User: The target is a recombinase-like domain-containing protein from Corynebacterium: MTRYLEPTQSRHGAPTNYELQLAHAVEALFSAGADTPEVLAEGLNNADVPGPGGSPWTAESFRNEMSRLGE

The starting antibody Fv is: VH: QVQLVQSGAEVKKPGASVKVSCKGSGYTFTDYFMHWVRQAPGQRLEWIGEIFPKYGKTKYNQKFKGRVTLTVDISASTAYMELSSLRSEDTAVYYCARPLGRSVLFVIIGIWGQGTLVTVSS VL: DVVMTQSPLSLPVTPGEPASISCRSSQSLDLFDLKYPLNWYLQKPGQSPQLLIYGASKRASGVPDRFSGSGSGTDFTLKISRVEAEDVGVYYCMQGFLTPHTFGQGTKVEIK

Predicted starting complex, target first:
Amino acid sequence: MTRYLEPTQSRHGAPTNYELQLAHAVEALFSAGADTPEVLAEGLNNADVPGPGGSPWTAESFRNEMSRLGE
Amino acid sequence: QVQLVQSGAEVKKPGASVKVSCKGSGYTFTDYFMHWVRQAPGQRLEWIGEIFPKYGKTKYNQKFKGRVTLTVDISASTAYMELSSLRSEDTAVYYCARPLGRSVLFVIIGIWGQGTLVTVSS
Amino acid sequence: DVVMTQSPLSLPVTPGEPASISCRSSQSLDLFDLKYPLNWYLQKPGQSPQLLIYGASKRASGVPDRFSGSGSGTDFTLKISRVEAEDVGVYYCMQGFLTPHTFGQGTKVEIK
Repeated sequence: MTRYLEPTQSRHGAPTNYELQLAHAVEALFSAGADTPEVLAEGLNNADVPGPGGSPWTAESFRNEMSRLGE
Repeated sequence: QVQLVQSGAEVKKPGASVKVSCKGSGYTFTDYFMHWVRQAPGQRLEWIGEIFPKYGKTKYNQKFKGRVTLTVDISASTAYMELSSLRSEDTAVYYCARPLGRSVLFVIIGIWGQGTLVTVSS
Repeated sequence: DVVMTQSPLSLPVTPGEPASISCRSSQSLDLFDLKYPLNWYLQKPGQSPQLLIYGASKRASGVPDRFSGSGSGTDFTLKISRVEAEDVGVYYCMQGFLTPHTFGQGTKVEIK
């Protein structure tokens, strides 16, 4: 049987170094048991991973950034 | 048309190394992760690792720690997987694969190479 | 590692009949209010895998609408509303968030 058509969906823009570092940190925290935005934001701050614009992470800024990165 | 074309089948003895190539075309090679996945006969698909060509950043399945190396040659739009200290249980089809999009958070493997059979026998 | 468990492992189907494949993860794939990083692949005989469903429920471009995905948390389902001869092969689920990324055992769908 023939293969289905090639996928065409993608988010815009190449990954940035910031986005790569953030995704790595989030995965590490999630693997360690962090499972809420509040805990993840605290974990990122404890690891000195800067938030948007260099600000500390909050649950809200974490949710906003994860929505953006998951697009 | 996005395409991933892999090098040909290899037959190796235990203890040797193998290096499989994967040439990407039809897209900006440096914008997308390249993943490597293998499938031993009758077994499930098994993720080996990933490389982001622009920065050379890698992540490996711990199962292969110390035996696998992922590299790229950006000028040739080609990714490489080298597996050393081969054992008979490394006999498998090895795939390179590109994600559907550029997301760093969620991996959606969308495009697969044709596969490279590596046979390891005494 | 996140263990992905599929059932059934073998699924003989009469052409034109529905098929349903279950995939369960050893831990929740609910990423807050984000997408579920659960993908489905079909590997036809002699071919590389091809993407069918991503984000638990979204069809990849060109995939027929007889394929649908659903689920959340740890439990996910792929459905084929009317199986056609071209649908034979092995179906795999995959989680795409935690490394190592992991696949289910596969479900072999064949015409009986």

Where does it sit?

Advisor: Its loops cover target helices bearing Leu20, Glu27, Phe30 and Leu69, plus the loop around Pro15, while its light-chain framework meets Tyr4. All structures and binding effects here are computed, not measured. Binder residues carry HC or LC for heavy or light chain; unmarked residues are the target's. Numbering is sequential along each chain.

User: HC Ser103, in CDR-H3, hydrogen-bonds to the Leu69 backbone. Tell me whether HC serine 103 to glycine leaves binding better or worse.

Advisor: Neither; predicted binding is about equal. Glycine loses that bond and only grazes Glu71, so the bond seems dispensable in this setting. The starting design remains the baseline.

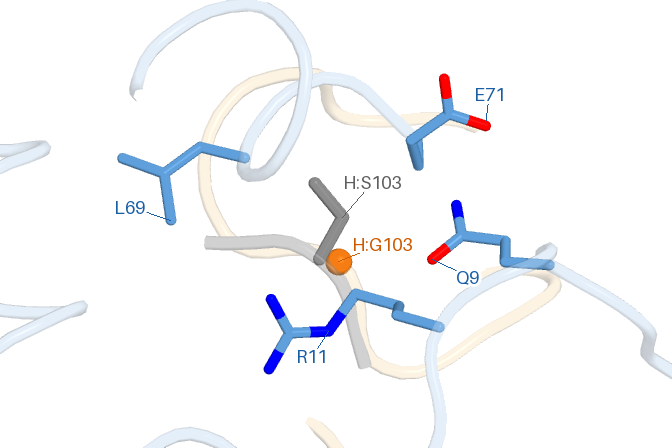
HC serine 103 to glycine, old side chain gray and new orange, with target Gln9, Arg11, Leu69 and Glu71 blue. Dashes in these pictures mark polar contacts in a single prediction; a bond that most other predictions lack is treated as absent in the text.

User: HC Lys57, in CDR-H2, brushes Asn17, Leu20 and Gln21. Does HC lysine 57 to isoleucine, with HC serine 103 to glycine again, damage the interface?

Advisor: No, predicted binding holds, and the baseline stays. Isoleucine skims Leu20 and glycine skims Leu69, probably too lightly to add anything.

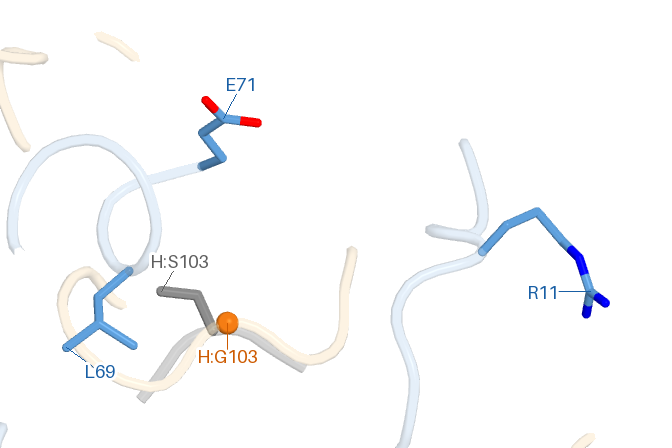
HC serine 103 to glycine, with target Arg11, Leu69 and Glu71.

User: HC Phe106, in CDR-H3, rests on Gly70. State whether HC phenylalanine 106 to proline is favourable or unfavourable.

Advisor: Neither; it is predicted to be neutral and is not kept. The pose shifts, and the proline backbone hydrogen-bonds to Gln9. Gains at Thr8 and Ser67 may offset packing lost at Pro15 and Met66.

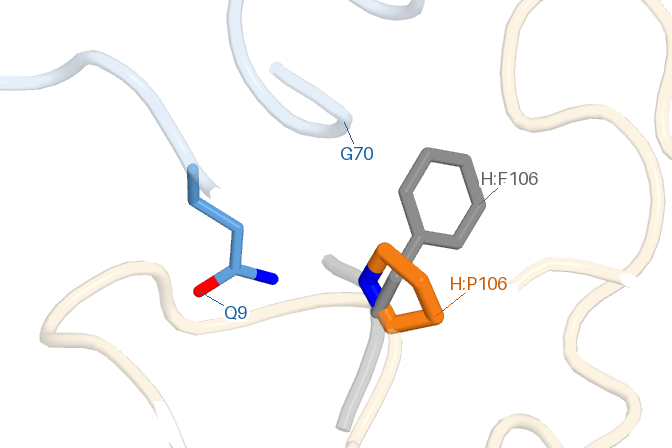
HC phenylalanine 106 to proline, with target Gln9 and Gly70.

User: HC Val104, in CDR-H3, sits against Pro15, Glu19, Leu20, Ala23 and Leu69. Is HC valine 104 to proline predicted to bind more strongly?

Advisor: Yes, modelled binding is stronger, and this becomes the baseline. Proline keeps Pro15, Ala23 and Leu69 without adding partners. Its ring may preshape the loop while still suiting this nonpolar patch.

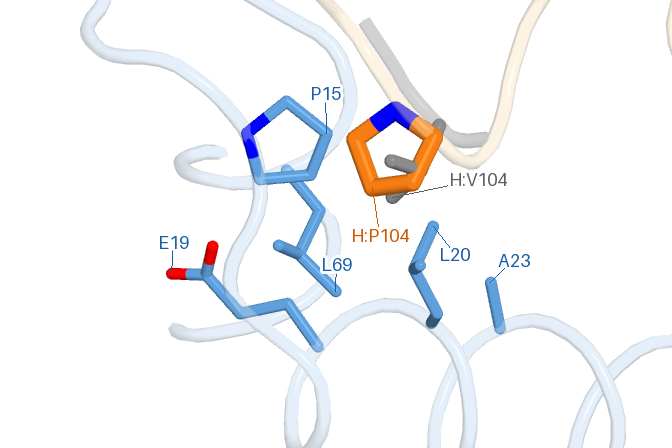
HC valine 104 to proline, with target Pro15, Glu19, Leu20, Ala23 and Leu69.

User: HC Phe52, in CDR-H2, touches Pro15 and Leu20. Tell me whether HC phenylalanine 52 to tryptophan is better or worse than the baseline.

Advisor: Worse, by prediction, so phenylalanine stays. Tryptophan keeps Leu20 but loses Pro15, and HC Pro104 leaves Leu69. The larger ring probably fits less well.

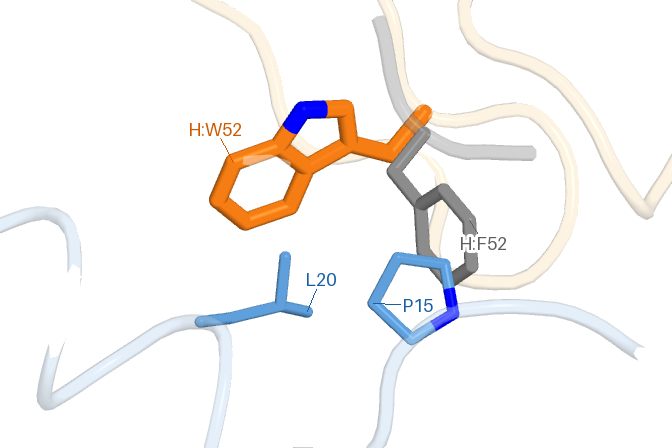
HC phenylalanine 52 to tryptophan, with target Pro15 and Leu20.

User: In the same loop, HC Tyr55 lies against Asn17 and Leu20. Can you tell me whether HC tyrosine 55 to threonine damages the interface?

Advisor: Yes, predicted binding suffers, so tyrosine stays. Threonine seems too short to reach the target, and a hydrogen bond from HC Lys57 to Asn17 also disappears.

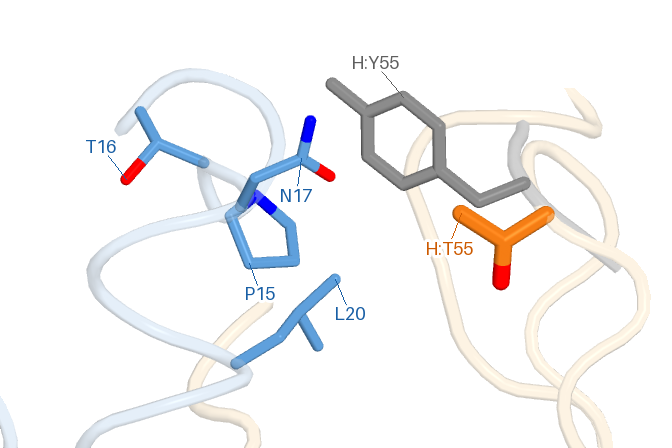
HC tyrosine 55 to threonine, with target Pro15, Thr16, Asn17 and Leu20.

User: HC Ser103 still bonds to the Leu69 backbone. State whether HC serine 103 to glycine is favourable on the present baseline.

Advisor: Unfavourable in the prediction, so serine stays. Glycine forms a backbone-to-backbone hydrogen bond with Glu71, but the pose shifts and contacts with Tyr4, Pro7 and Asp35 drop away. This substitution is neutral beside HC Val104, which suggests that the proline-containing loop relies more on serine's anchoring.

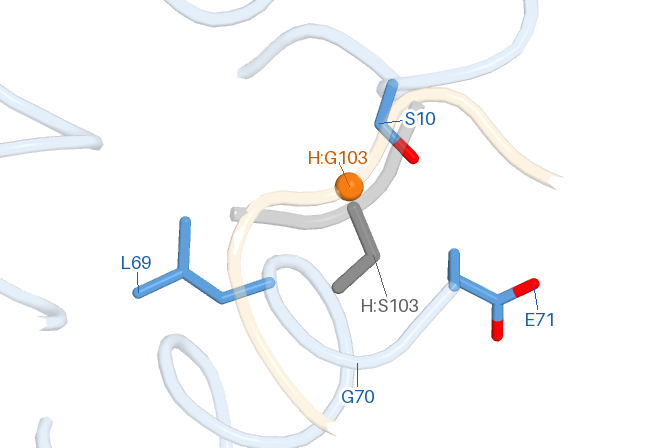
HC serine 103 to glycine, with target Ser10, Leu69, Gly70 and Glu71.

User: HC Tyr55 covers Asn17 and Leu20, and HC Leu100, in CDR-H3, touches Pro7. Is HC tyrosine 55 to proline plus HC leucine 100 to glutamine predicted to bind more strongly?

Advisor: No, modelled binding is weaker, and the baseline stands. Neither new residue holds a lasting contact. Losing the tyrosine ring probably hurts again, though this step cannot separate the two substitutions.

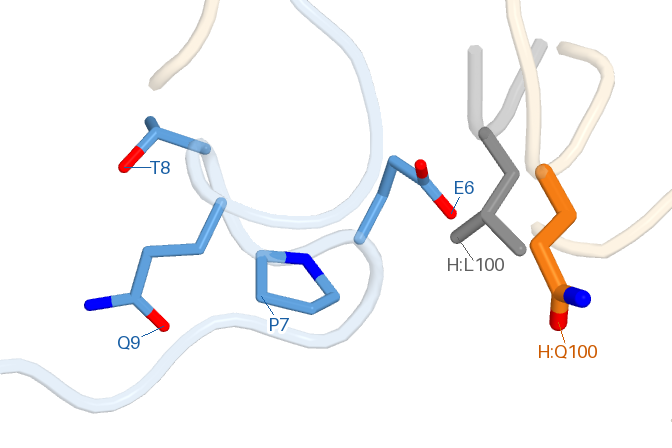
HC leucine 100 to glutamine, with target Glu6, Pro7, Thr8 and Gln9.

User: HC Lys57 hydrogen-bonds to Asn17, while HC Arg102, in CDR-H3, bonds to the His12 backbone and touches Gly13. Tell me whether HC lysine 57 to tyrosine plus HC arginine 102 to proline leaves binding better or worse.

Advisor: Worse, as computed, so neither is kept. Tyrosine finds no stable partner, and proline retains only Gly13. Either lost hydrogen bond could contribute.

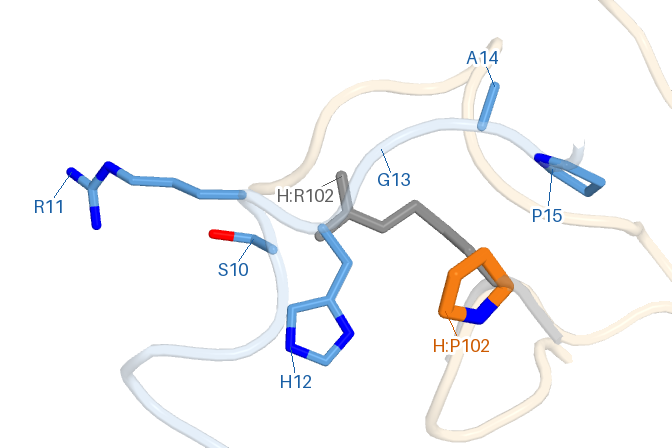
HC arginine 102 to proline, with the target loop from Ser10 to Pro15.

User: HC Gly110, in CDR-H3, has no regular contact, and LC Leu98, in CDR-L3, leans on Glu27 and Phe30. Does HC glycine 110 to asparagine plus LC leucine 98 to aspartate damage the interface?

Advisor: Yes, predicted binding suffers greatly, and both are dropped. Asparagine stays off the target. Aspartate keeps Phe30 and hydrogen-bonds to Ser31, but puts a negative charge beside Glu27. Repulsion is a plausible cause, although replacing glycine could also strain CDR-H3.

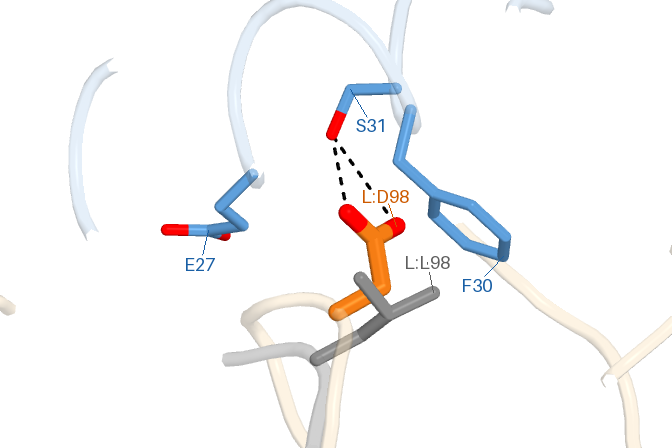
LC leucine 98 to aspartate, with target Glu27, Phe30 and Ser31.

User: In CDR-H3, the HC Gly101 backbone hydrogen-bonds to Gln9, and HC Arg102 meets His12 and Gly13. State whether HC glycine 101 to threonine plus HC arginine 102 to lysine is favourable or unfavourable.

Advisor: Favourable, by prediction, and both join the baseline. Threonine settles against Glu71, lysine meets Ser10, and HC Tyr55 gains Thr16. The new packing may outweigh the earlier hydrogen bonds, but neither substitution can be credited alone.

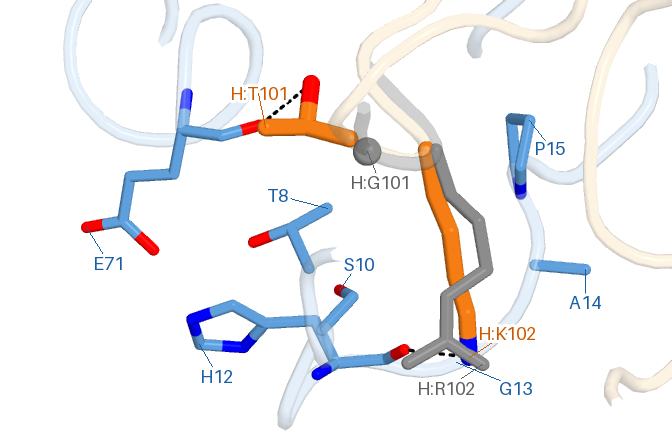
HC glycine 101 to threonine and HC arginine 102 to lysine, with target Ser10, His12, Gly13 and Glu71.

User: HC Val107, in CDR-H3, has no lasting contact. LC Thr99, in CDR-L3, presses on Glu27 and hydrogen-bonds to it through backbone and side chain. Is HC valine 107 to threonine plus LC threonine 99 to histidine predicted to bind more strongly?

Advisor: Yes, computed binding is stronger, and the pair enters the baseline. Histidine preserves the same interactions with Glu27, HC Thr107 stays off the target, and HC Leu105 gains Gly70. These small contact changes do not clearly explain the improvement.

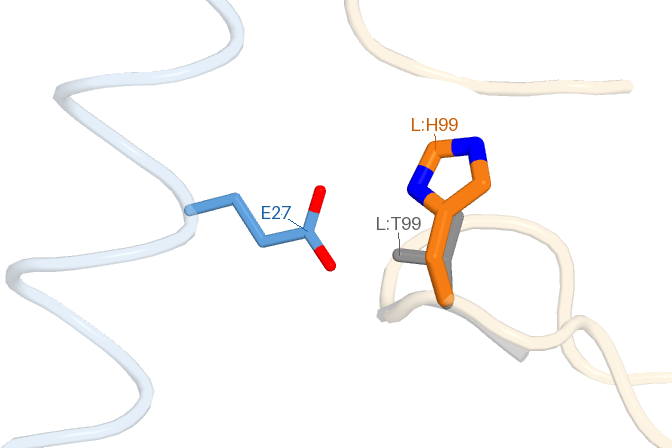
LC threonine 99 to histidine, with target Glu27.

User: LC Leu31, in CDR-L1, rests on Phe30. Tell me whether LC leucine 31 to tyrosine leaves binding better or worse.

Advisor: Neither; predicted binding is about equal, so leucine stays. Tyrosine also meets Phe30, while LC Phe32 trades Pro37 for Val26. Either side chain seems to supply enough nonpolar surface.

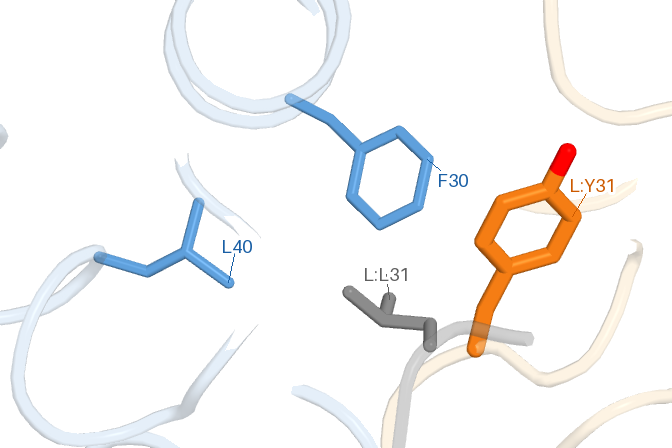
LC leucine 31 to tyrosine, with target Phe30 and Leu40.

User: In this baseline, HC Lys102 and HC Ser103 hydrogen-bond to the backbones of His12 and Leu69, respectively. Does HC lysine 102 to histidine plus HC serine 103 to glutamine damage the interface?

Advisor: Yes, binding is expected to suffer, so the baseline stands. Histidine lies against Gly13 and Ala14, while glutamine only brushes Leu69 and Gly70. Both bonds vanish, along with neighbouring packing on Gly70 and Glu71, suggesting that the pair loosens the loop's seating.

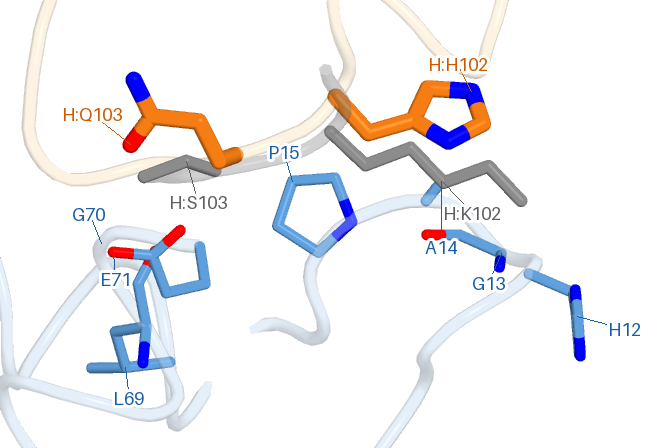
HC lysine 102 to histidine and HC serine 103 to glutamine, with target His12, Gly13, Ala14, Leu69 and Gly70.

User: LC Ser61, in CDR-L2, grazes Tyr4, Leu5 and Glu6, and LC His99 bonds to Glu27. State whether LC serine 61 to asparagine plus LC histidine 99 to glutamate is favourable or unfavourable.

Advisor: Unfavourable, as modelled, and neither is kept. Asparagine has no steady partner. Glutamate retains the packing and backbone bond with Glu27, but loses the side-chain bond and brings a like charge close. Repulsion again seems likely, though the pairing leaves that unproven.

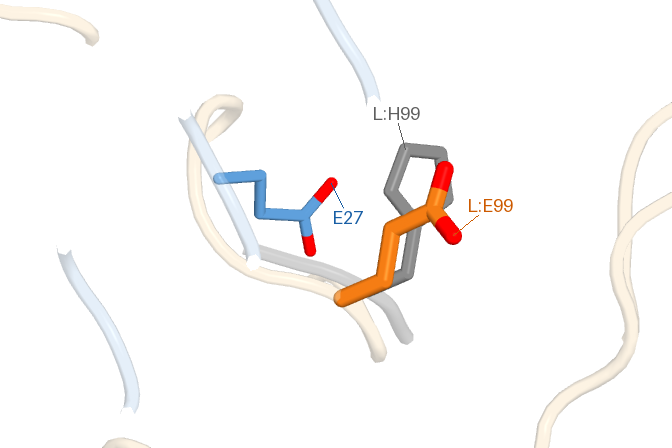
LC histidine 99 to glutamate, with target Glu27.

User: Which design is best overall?

Advisor: The one carrying HC Thr101, HC Lys102, HC Pro104, HC Thr107 and LC His99, which is predicted to bind far better than the start: VH: QVQLVQSGAEVKKPGASVKVSCKGSGYTFTDYFMHWVRQAPGQRLEWIGEIFPKYGKTKYNQKFKGRVTLTVDISASTAYMELSSLRSEDTAVYYCARPLTKSPLFTIIGIWGQGTLVTVSS VL: DVVMTQSPLSLPVTPGEPASISCRSSQSLDLFDLKYPLNWYLQKPGQSPQLLIYGASKRASGVPDRFSGSGSGTDFTLKISRVEAEDVGVYYCMQGFLHPHTFGQGTKVEIK

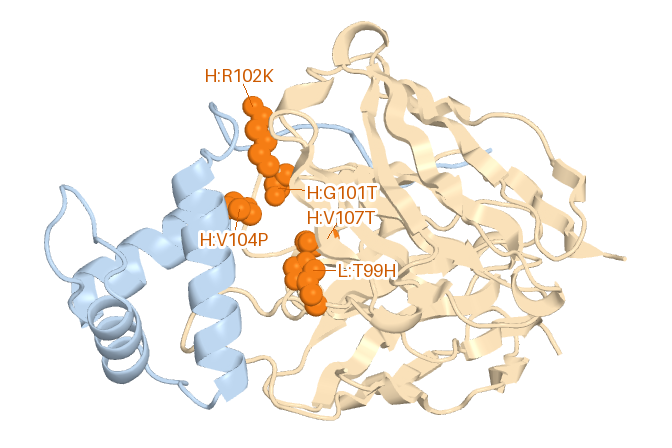
The final complex, target pale blue and binder pale orange, with side chains that differ from the start as orange spheres.

User: What does this target want from a binder?

Advisor: The predictions favour nonpolar cover over Pro15, Leu20, Ala23 and Leu69, supplied by HC Phe52, HC Tyr55 and HC Pro104, the only substitution to help on its own. Beside that proline, they favour a small hydrogen-bonding serine at HC 103, preceded by the HC Thr101 and HC Lys102 pair.

Phe30 suits hydrophobic partners, such as leucine at LC 98 and leucine or tyrosine at LC 31. Glu27 suits positive charge and hydrogen-bond donors, seen in its salt bridge with HC Lys59 and its bonds with LC His99.

The predictions argue against enlarging HC 52 to tryptophan, removing the aromatic ring at HC 55, or replacing HC Ser103 beside the proline. On the evidence of paired substitutions, they also discourage proline or histidine at HC 102 and acidic side chains at LC 98 or LC 99, next to Glu27.